The target is a bacterial protein containing a metallo-beta-lactamase domain, and the binder is a nanobody (VHH) of 123 residues. The site spans a helix near the target's N terminus, several strands bearing nonpolar side chains, and the neighbouring loops. All structures and binding outcomes described here are computed, and none comes from an assay.

Target sequence: MVEWSKAFGNIPIYIHEKDRDWVTRRDNSITFWQGKTHQLNRELTLINCGGHFAGGTVLHWGNGAEGKGILLSGDIIQVVADCRYVSFMYSYPNLIPMSAEQVDRIVEAVEPFAFDCIYSAFTHREVTQDAKEALHRSATRYKQAIEGEWSPAISPNSNH

Starting nanobody: QVQLQESGGGLVQAGGSLRLSCTASGRISINSIMGWFRQAPGKDREFVAAILLRSGSTDNAGSVKGRFTISRDNAKNTVYLQMNSLKPEDTAVYYCAALNINLGGGLSLSFYWGQGTQVTVSS

This is the structural model for those sequences.
């Protein structure tokens, strides 16, 4: 079995086809991909979640965390300061939240993959255990909040 | 524009130990996965071990679990493969590999390979 060695190339950059129009430099180092997932090898999968960019992508490492799985989520799924919840933002500079539909799409896109950890874009913003459960409760809390139905009595960590 | 430089290969008797090093030059993200592959004569290149630089989370091939330990020193941009209890079947060219992962603004991946270092385990 030839895993990483079949991806031979010095500088391949993977960009989702839905984001093609945002790419200002087109050269041989760029590889476009399409669909909901793209498997780089047996252990590494690109997942299209959408979000701020239609081709918004996270990386799943299936054997990371002792085989429990790791999600490298970047800006798509952001770990909040307490590291027990995640959140979502359509436009961070403009403080525009994601819709409930966009959040559901993100959750559905990653649901088939096993992961126990989420690493977002910044250091010290990680969920280091039970990350899928954290994602589910965070999506519930987020949707309740944007619909005006969130209550401190519903969330165990709701003193905010 | 990352270059990987391996060192530490050589000849060793069965049951012995070696430590391989791989130093990355250029800009490598803390979110990168680095690792080791090996290729024995007449065989395909196979996965040995990998480490996520950000957290130190590791993965090892089943054939080397308990004998090989991957580690990193982010200050030196270096990963190590400590190989213990070496067997003749561990004889191969060992390649350092890096998957450079940039998470800001959108996912970007780049693959890099080292030149390889020979490990020979004699009986």
């Amino acid at each position: 079995m030839v895993e990483w060695s079949k991806a031979f190339g010095n500088i391949p950059i993977y960009i989702h086809e839905k984001d093609r129009d945002w790419v200002t430099r087109r050269d041989n180092s760029i590889t476009f991909w399409q669909g909901k997932t793209h498997q780089l090898n047996r252990e590494l999968t690109l997942i299209n979640c959408g979000g701020h960019f239609a081709g918004g992508t996270v990386l799943h490492w299936g054997n990371g965390a002792e085989g429990k799985g790791i999600l490298l989520s970047g800006d798509i799924i952001q770990v909040v300061a307490d590291c027990r919840y995640v959140s979502f933002m359509y436009s961070y500079p403009n403080l525009i939240p994601m819709s409930a539909e966009q959040v559901d799409r993100i959750v559905e896109a990653v649901e088939p993959f096993a992961f126990d950890c989420i690493y977002s874009a910044f250091t010290h913003r990680e969920v280091t255990q039970d990350a899928k459960e954290a994602l589910h409760r965070s999506a519930t809390r987020y949707k309740q909040a944007i619909e005006g139905e969130w209550s401190p009595a519903i969330s165990p960590n709701s003193n905010h | 524009q990352v270059q990987l430089q391996e060192s530490g290969g050589g000849l060793v008797q069965a049951g012995g130990s070696l430590r391989l090093s791989c130093t990355a030059s250029g800009r490598i993200s803390i979110n990168s996965i680095m690792g080791w592959f090996r290729q024995a004569p007449g065989k395909d290149r196979e996965f040995v071990a990998a480490i996520l630089l950000r957290s130190g989370s590791t993965d090892n091939a089943g054939s080397v679990k308990g004998r090989f330990t991957i580690s990193r020193d982010n200050a030196k941009n270096t990963v190590y493969l400590q190989m213990n209890s070496l067997k003749p079947e561990d004889t191969a060219v060992y390649y350092c590999a890096a998957l450079n992962i940039n998470l800001g603004g959108g996912l970007s991946l780049s693959f890099y390979w080292g030149q390889g270092t020979q490990v020979t385990v004699s009986s």

Residues are numbered sequentially along each chain, without an antibody numbering scheme, and all changes are in the binder.

The first mutant changes G to W at position 105 and F to I at position 111, both in CDR3. The G105 backbone hydrogen-bonds to target D75, while F111 rests against target A7, P12 and Y14. Applied to the starting design, the pair is predicted to disfavor binding and is dropped. W105 reaches target W22, V23 and F53, and I111 moves to target W4 and F8. These contacts may not repay the lost bond to D75.

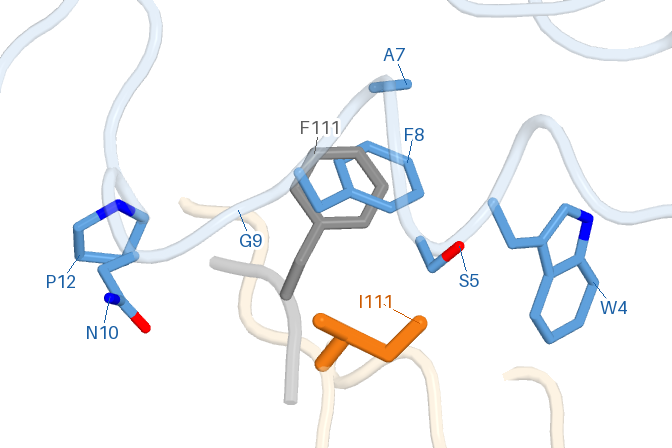
F to I at position 111 near target W4, A7, F8 and P12, with the old side chain gray, the new one orange and target residues blue. Only one of the repeated predictions is pictured each time, with dashes for its possible hydrogen bonds; the description keeps to bonds found in a majority of the models.

The next mutant changes S to G at position 55, a CDR2 residue touching target Y119, and F to A at position 111, beside target A7, P12 and Y14. Here the changes raise predicted binding, and the mutant becomes the current lead. G55 only grazes Y119, and A111 sits against target F8 and I11. Binder F37 gains target S5 and F8, and binder F47 gains target W4, although binder A97 and W113 lose W4. Removing bulk may let the helix settle differently against the framework.

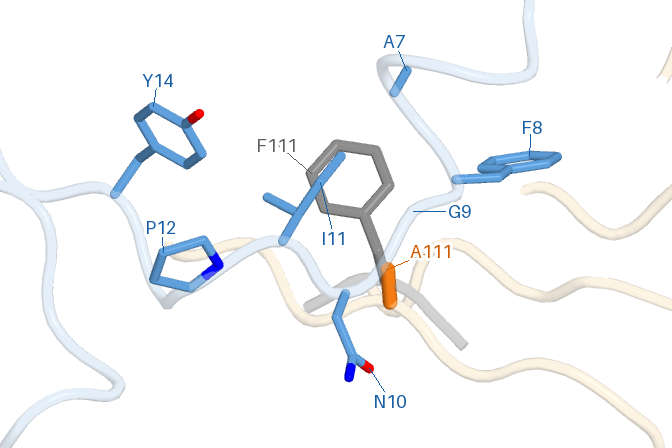
F to A at position 111, with target A7, F8, I11, P12 and Y14.

Two further changes are I to L at position 33, where CDR1 meets target W4, F8 and W61, and L to N at position 99, which also touches F8. The resulting complex is predicted to bind less tightly than the current lead. L33 keeps W4 and W61, but neither new residue holds F8, and the framework contacts just gained disappear. Withdrawing nonpolar cover from this ring is a likely cost.

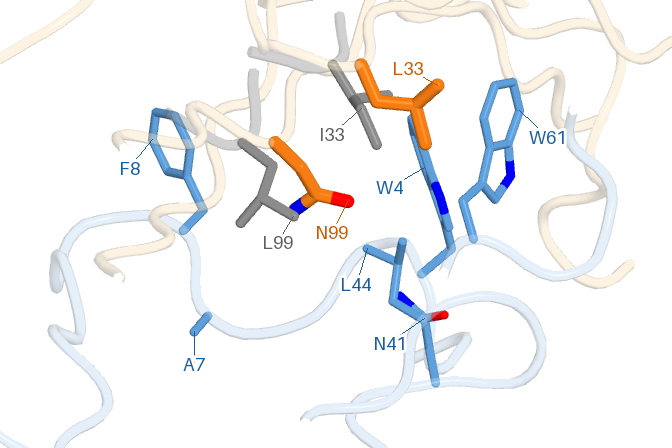
I to L at position 33 and L to N at position 99, with target W4, F8, L44 and W61.

The following mutant changes S to G at position 57 and A to P at position 111. S57 hydrogen-bonds to the backbone of target A65, and A111 touches target F8 and I11. Owing to these changes, the modelled complex weakens. Proline keeps both contacts, but glycine has no hydroxyl to offer A65, and binder D59 loses its bond to target N63. The loss of these CDR2 bonds is a plausible cause, though proline may also strain CDR3.

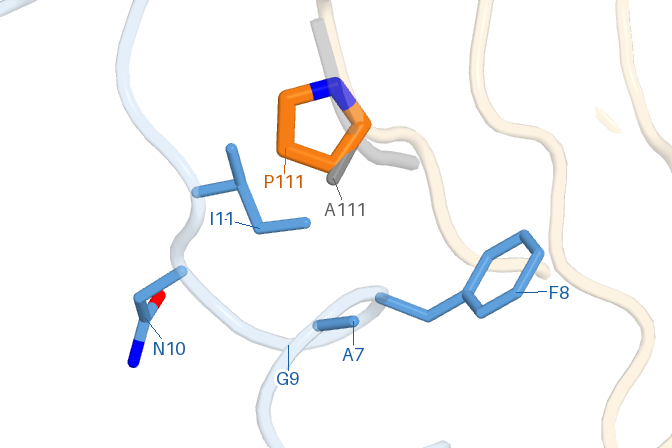
A to P at position 111, with target A7, F8 and I11.

Next come I to M at position 33, against target W4, F8 and W61, and L to I at position 109, against target L46. With these changes, the binder is expected to bind more tightly, and both are carried forward. M33 keeps the two tryptophans and trades F8 for target L44, while I109 shifts to target L59. Flexible methionine and branched isoleucine may fit this nonpolar surface better, though their contributions cannot be separated.

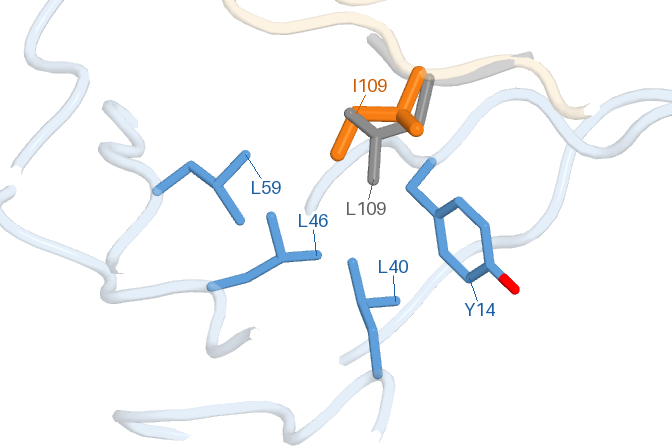
L to I at position 109, with target Y14, L40, L46 and L59.

Another mutant changes A to I at position 50 and S to R at position 108. A50 only brushes target W4, and S108 makes faint contact with target I13 and Y14. If the binder undergoes both changes, its complex is predicted to form more readily, so this becomes the current lead. I50 reaches target W4, F8 and W61 together, probably filling space that alanine leaves open. R108 lies against I13 and forms no salt bridge, so any benefit may come from its aliphatic stem.

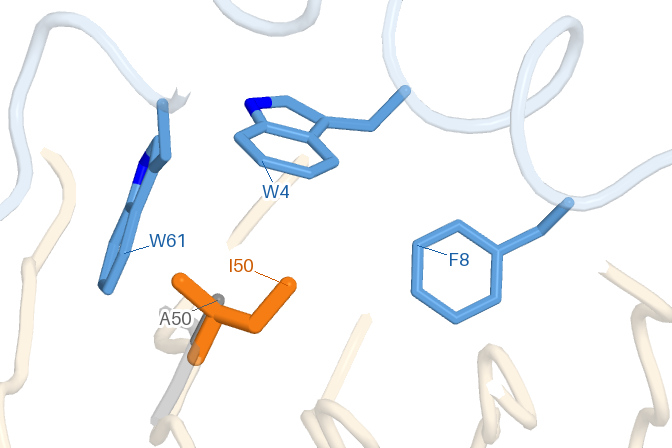
A to I at position 50, with target W4, F8 and W61.

The seventh mutant changes R to K at position 54 and I to T at position 109. R54 lies against target Y119, forms a salt bridge with target E126, and hydrogen-bonds to the backbone of target S120, F122 and R125. I109 touches target L59. Applied to the current lead, the pair is predicted to disfavor binding strongly. Lysine retains all but the R125 bond. T109 leaves L59 to bond with the backbone of target P12, while binder L52 and I101 lose target L72 and binder M33 loses target L44. This loss of nonpolar contact may matter more than the missing bond.

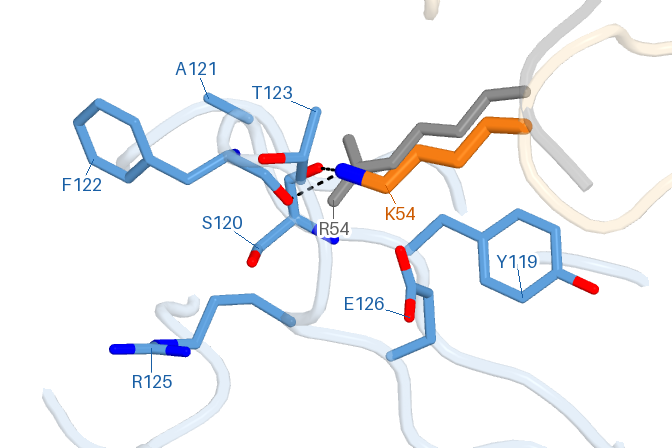
R to K at position 54, with target Y119, S120, F122, R125 and E126.

The next changes are N to F at position 31, which skims target L72, S120 and A121, and I to F at position 109, beside target L59. Here predicted binding falls sharply. F31 finds no lasting partner, and F109 moves to target P12 as threonine does, with the same losses at L44 and L72. Two very different replacements thus accompany the same rearrangement, suggesting that isoleucine helps hold CDR3 in place.

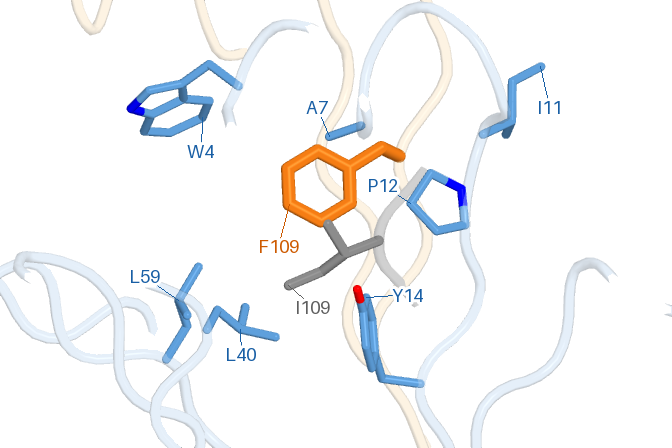
I to F at position 109, with target P12, Y14, L40 and L59.

A further mutant restores two starting residues, with M to I at position 33 and I to L at position 109. M33 contacts target W4, L44 and W61, and I109 contacts target L59. This complex is expected to bind less tightly than the current lead. I33 keeps only W61, and L109 brushes many target residues without settling against any. Since leucine and isoleucine are isomers, shape appears to matter at position 109 as well as hydrophobicity.

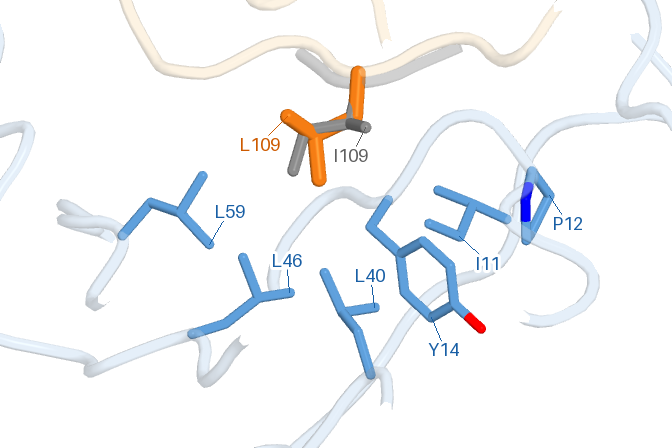
I to L at position 109, with target P12, Y14, L40, L46 and L59.

The tenth mutant changes L to I at position 53, which has no persistent target contact, and L to F at position 107, which touches target T57. Owing to this pair, the predicted complex weakens. I53 remains out of contact, and F107 adds target L46 and L59. However, binder I101 loses target L72 and binder G105 loses its bond to target D75, so the ring may displace the surrounding loop.

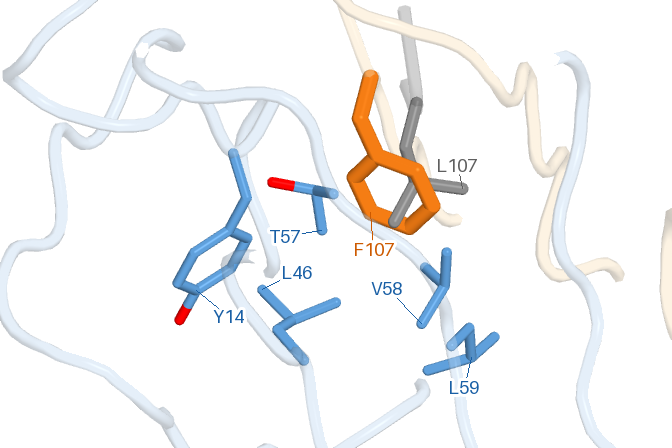
L to F at position 107, with target L46, T57 and L59.

Next are A to V at position 98 and Y to E at position 112, where both original residues lie at the fringe of target F8. With these changes, the binder is expected to bind about as tightly, and the current lead is retained. V98 stays marginal and E112 has no stable partner, consistent with neither position carrying much of the interface.

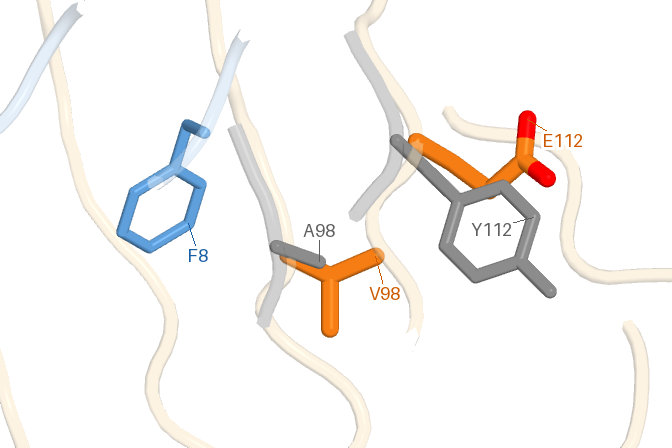
A to V at position 98 and Y to E at position 112, with target F8.

Another mutant changes N to G at position 31, lightly touching target L72, S120 and A121, and Y to G at position 112, lightly touching target F8. If the binder undergoes both changes, the complex is predicted to form less readily. The glycines still graze L72 and F8, respectively. Contacts do not explain the decline, though added loop flexibility might.

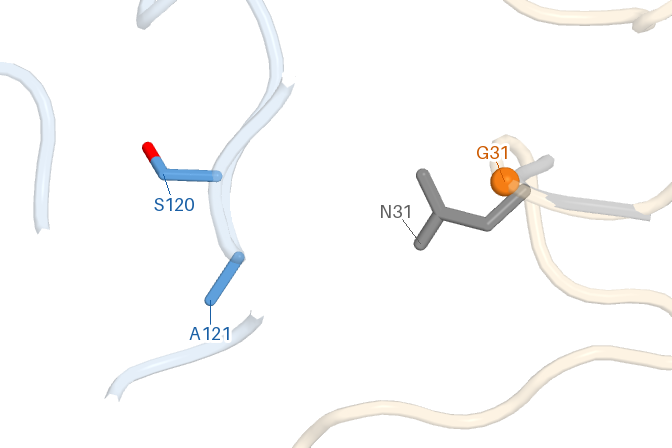
N to G at position 31, with target S120 and A121.

The thirteenth mutant changes L to Y at position 107, against target T57, and S to V at position 110, at the edge of target P12 and I13. Applied to the current lead, these changes are predicted to disfavor binding. V110 remains peripheral. Like phenylalanine, Y107 gains target L46 and L59 while the I101 contact and G105 bond disappear, and binder L103 also loses target A121. The repetition suggests that an aromatic ring here unseats CDR3.

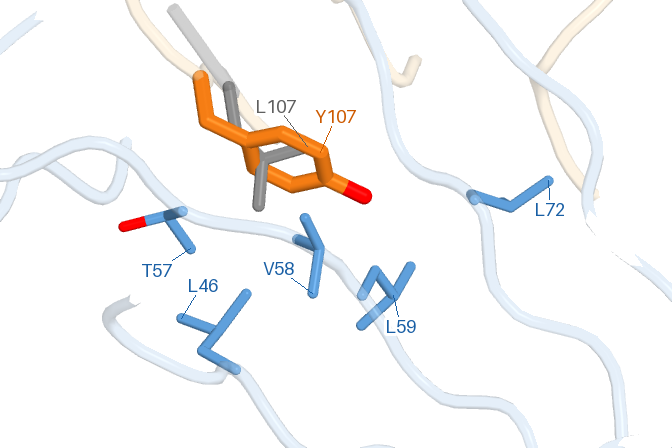
L to Y at position 107, with target L46, T57, L59 and L72.

The following changes are R to S at position 54, the partner of target E126 and the nearby backbone, and L to F at position 99, against target F8. Here the changes lower predicted binding. S54 keeps only target Y119, being too short and uncharged to reproduce arginine's network. F99 still touches F8, but the binder shifts and its F37 and I50 lose that ring. Either change could drive the movement.

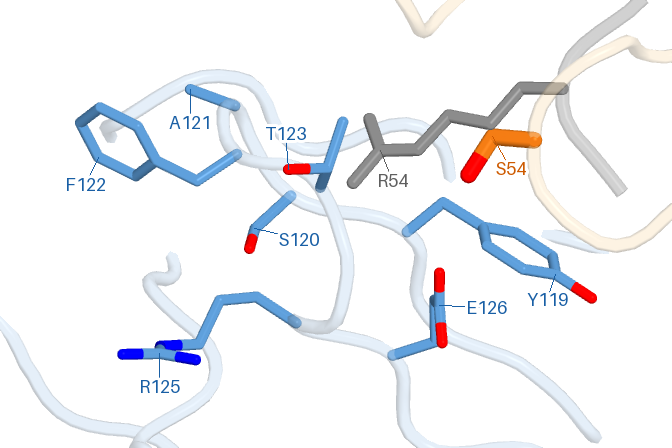
R to S at position 54, with target Y119, S120, F122, R125 and E126.

A further mutant changes R to Y at position 54, paired with target E126, and A to Y at position 111, touching target F8. Its complex is predicted to bind less tightly than the current lead. Y54 hydrogen-bonds to E126 and the backbone of target H124, but gives up the salt bridge and arginine's backbone bonds. Y111 adds target A7 and Y14, while contacts elsewhere with target L44, W61 and L72 are lost. Both the missing charge and the added bulk may contribute.

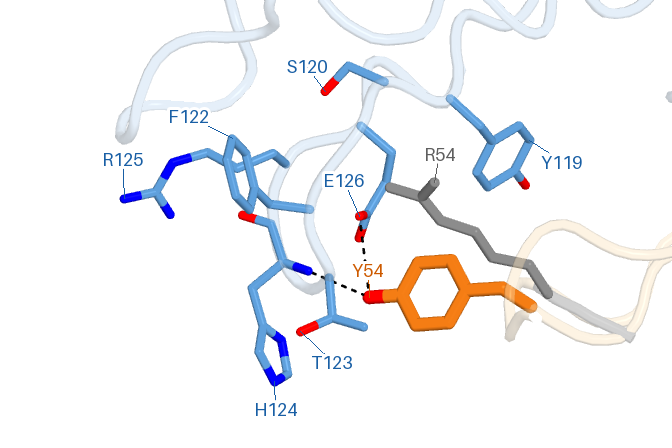
R to Y at position 54, with target Y119, T123, H124 and E126.

The best design is the sixth mutant, which is predicted to bind far better than the start and has a confidently modelled interface. It carries M33, I50, G55, R108, I109 and A111.

Final sequence: QVQLQESGGGLVQAGGSLRLSCTASGRISINSMMGWFRQAPGKDREFVAIILLRGGSTDNAGSVKGRFTISRDNAKNTVYLQMNSLKPEDTAVYYCAALNINLGGGLRISAYWGQGTQVTVSS

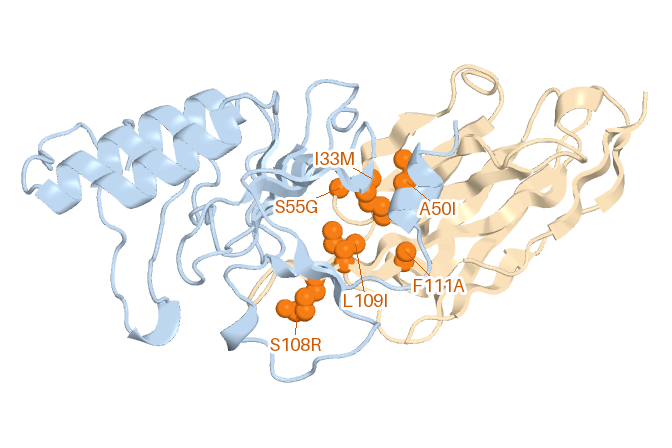
The final complex, with the target pale blue, the binder pale orange and side chains that differ from the start as orange spheres.

The predictions favor a binder that surrounds target W4, F8 and W61 with nonpolar side chains, supplied here by M33, F37, F47, I50, L99 and W113, with a small alanine at position 111. On the strands, they favor aliphatic residues of suitable shape: binder I109 at target L59, binder L107 at target T57, and binder L52, I101 and L103 around target L72. The favored polar anchors are binder R54 at target E126 and the adjacent backbone, binder S57 and D59 at target A65 and N63, and the binder's G105 backbone at target D75.

Because every mutant combines two changes, preferences at single positions remain inferences. The predictions argue against aromatic rings at binder position 107, replacing R54 or I109, a polar residue at position 99, and glycines introduced together at positions 31 and 112. They also caution against gaining new contacts at the expense of the existing hold on target L72 and D75.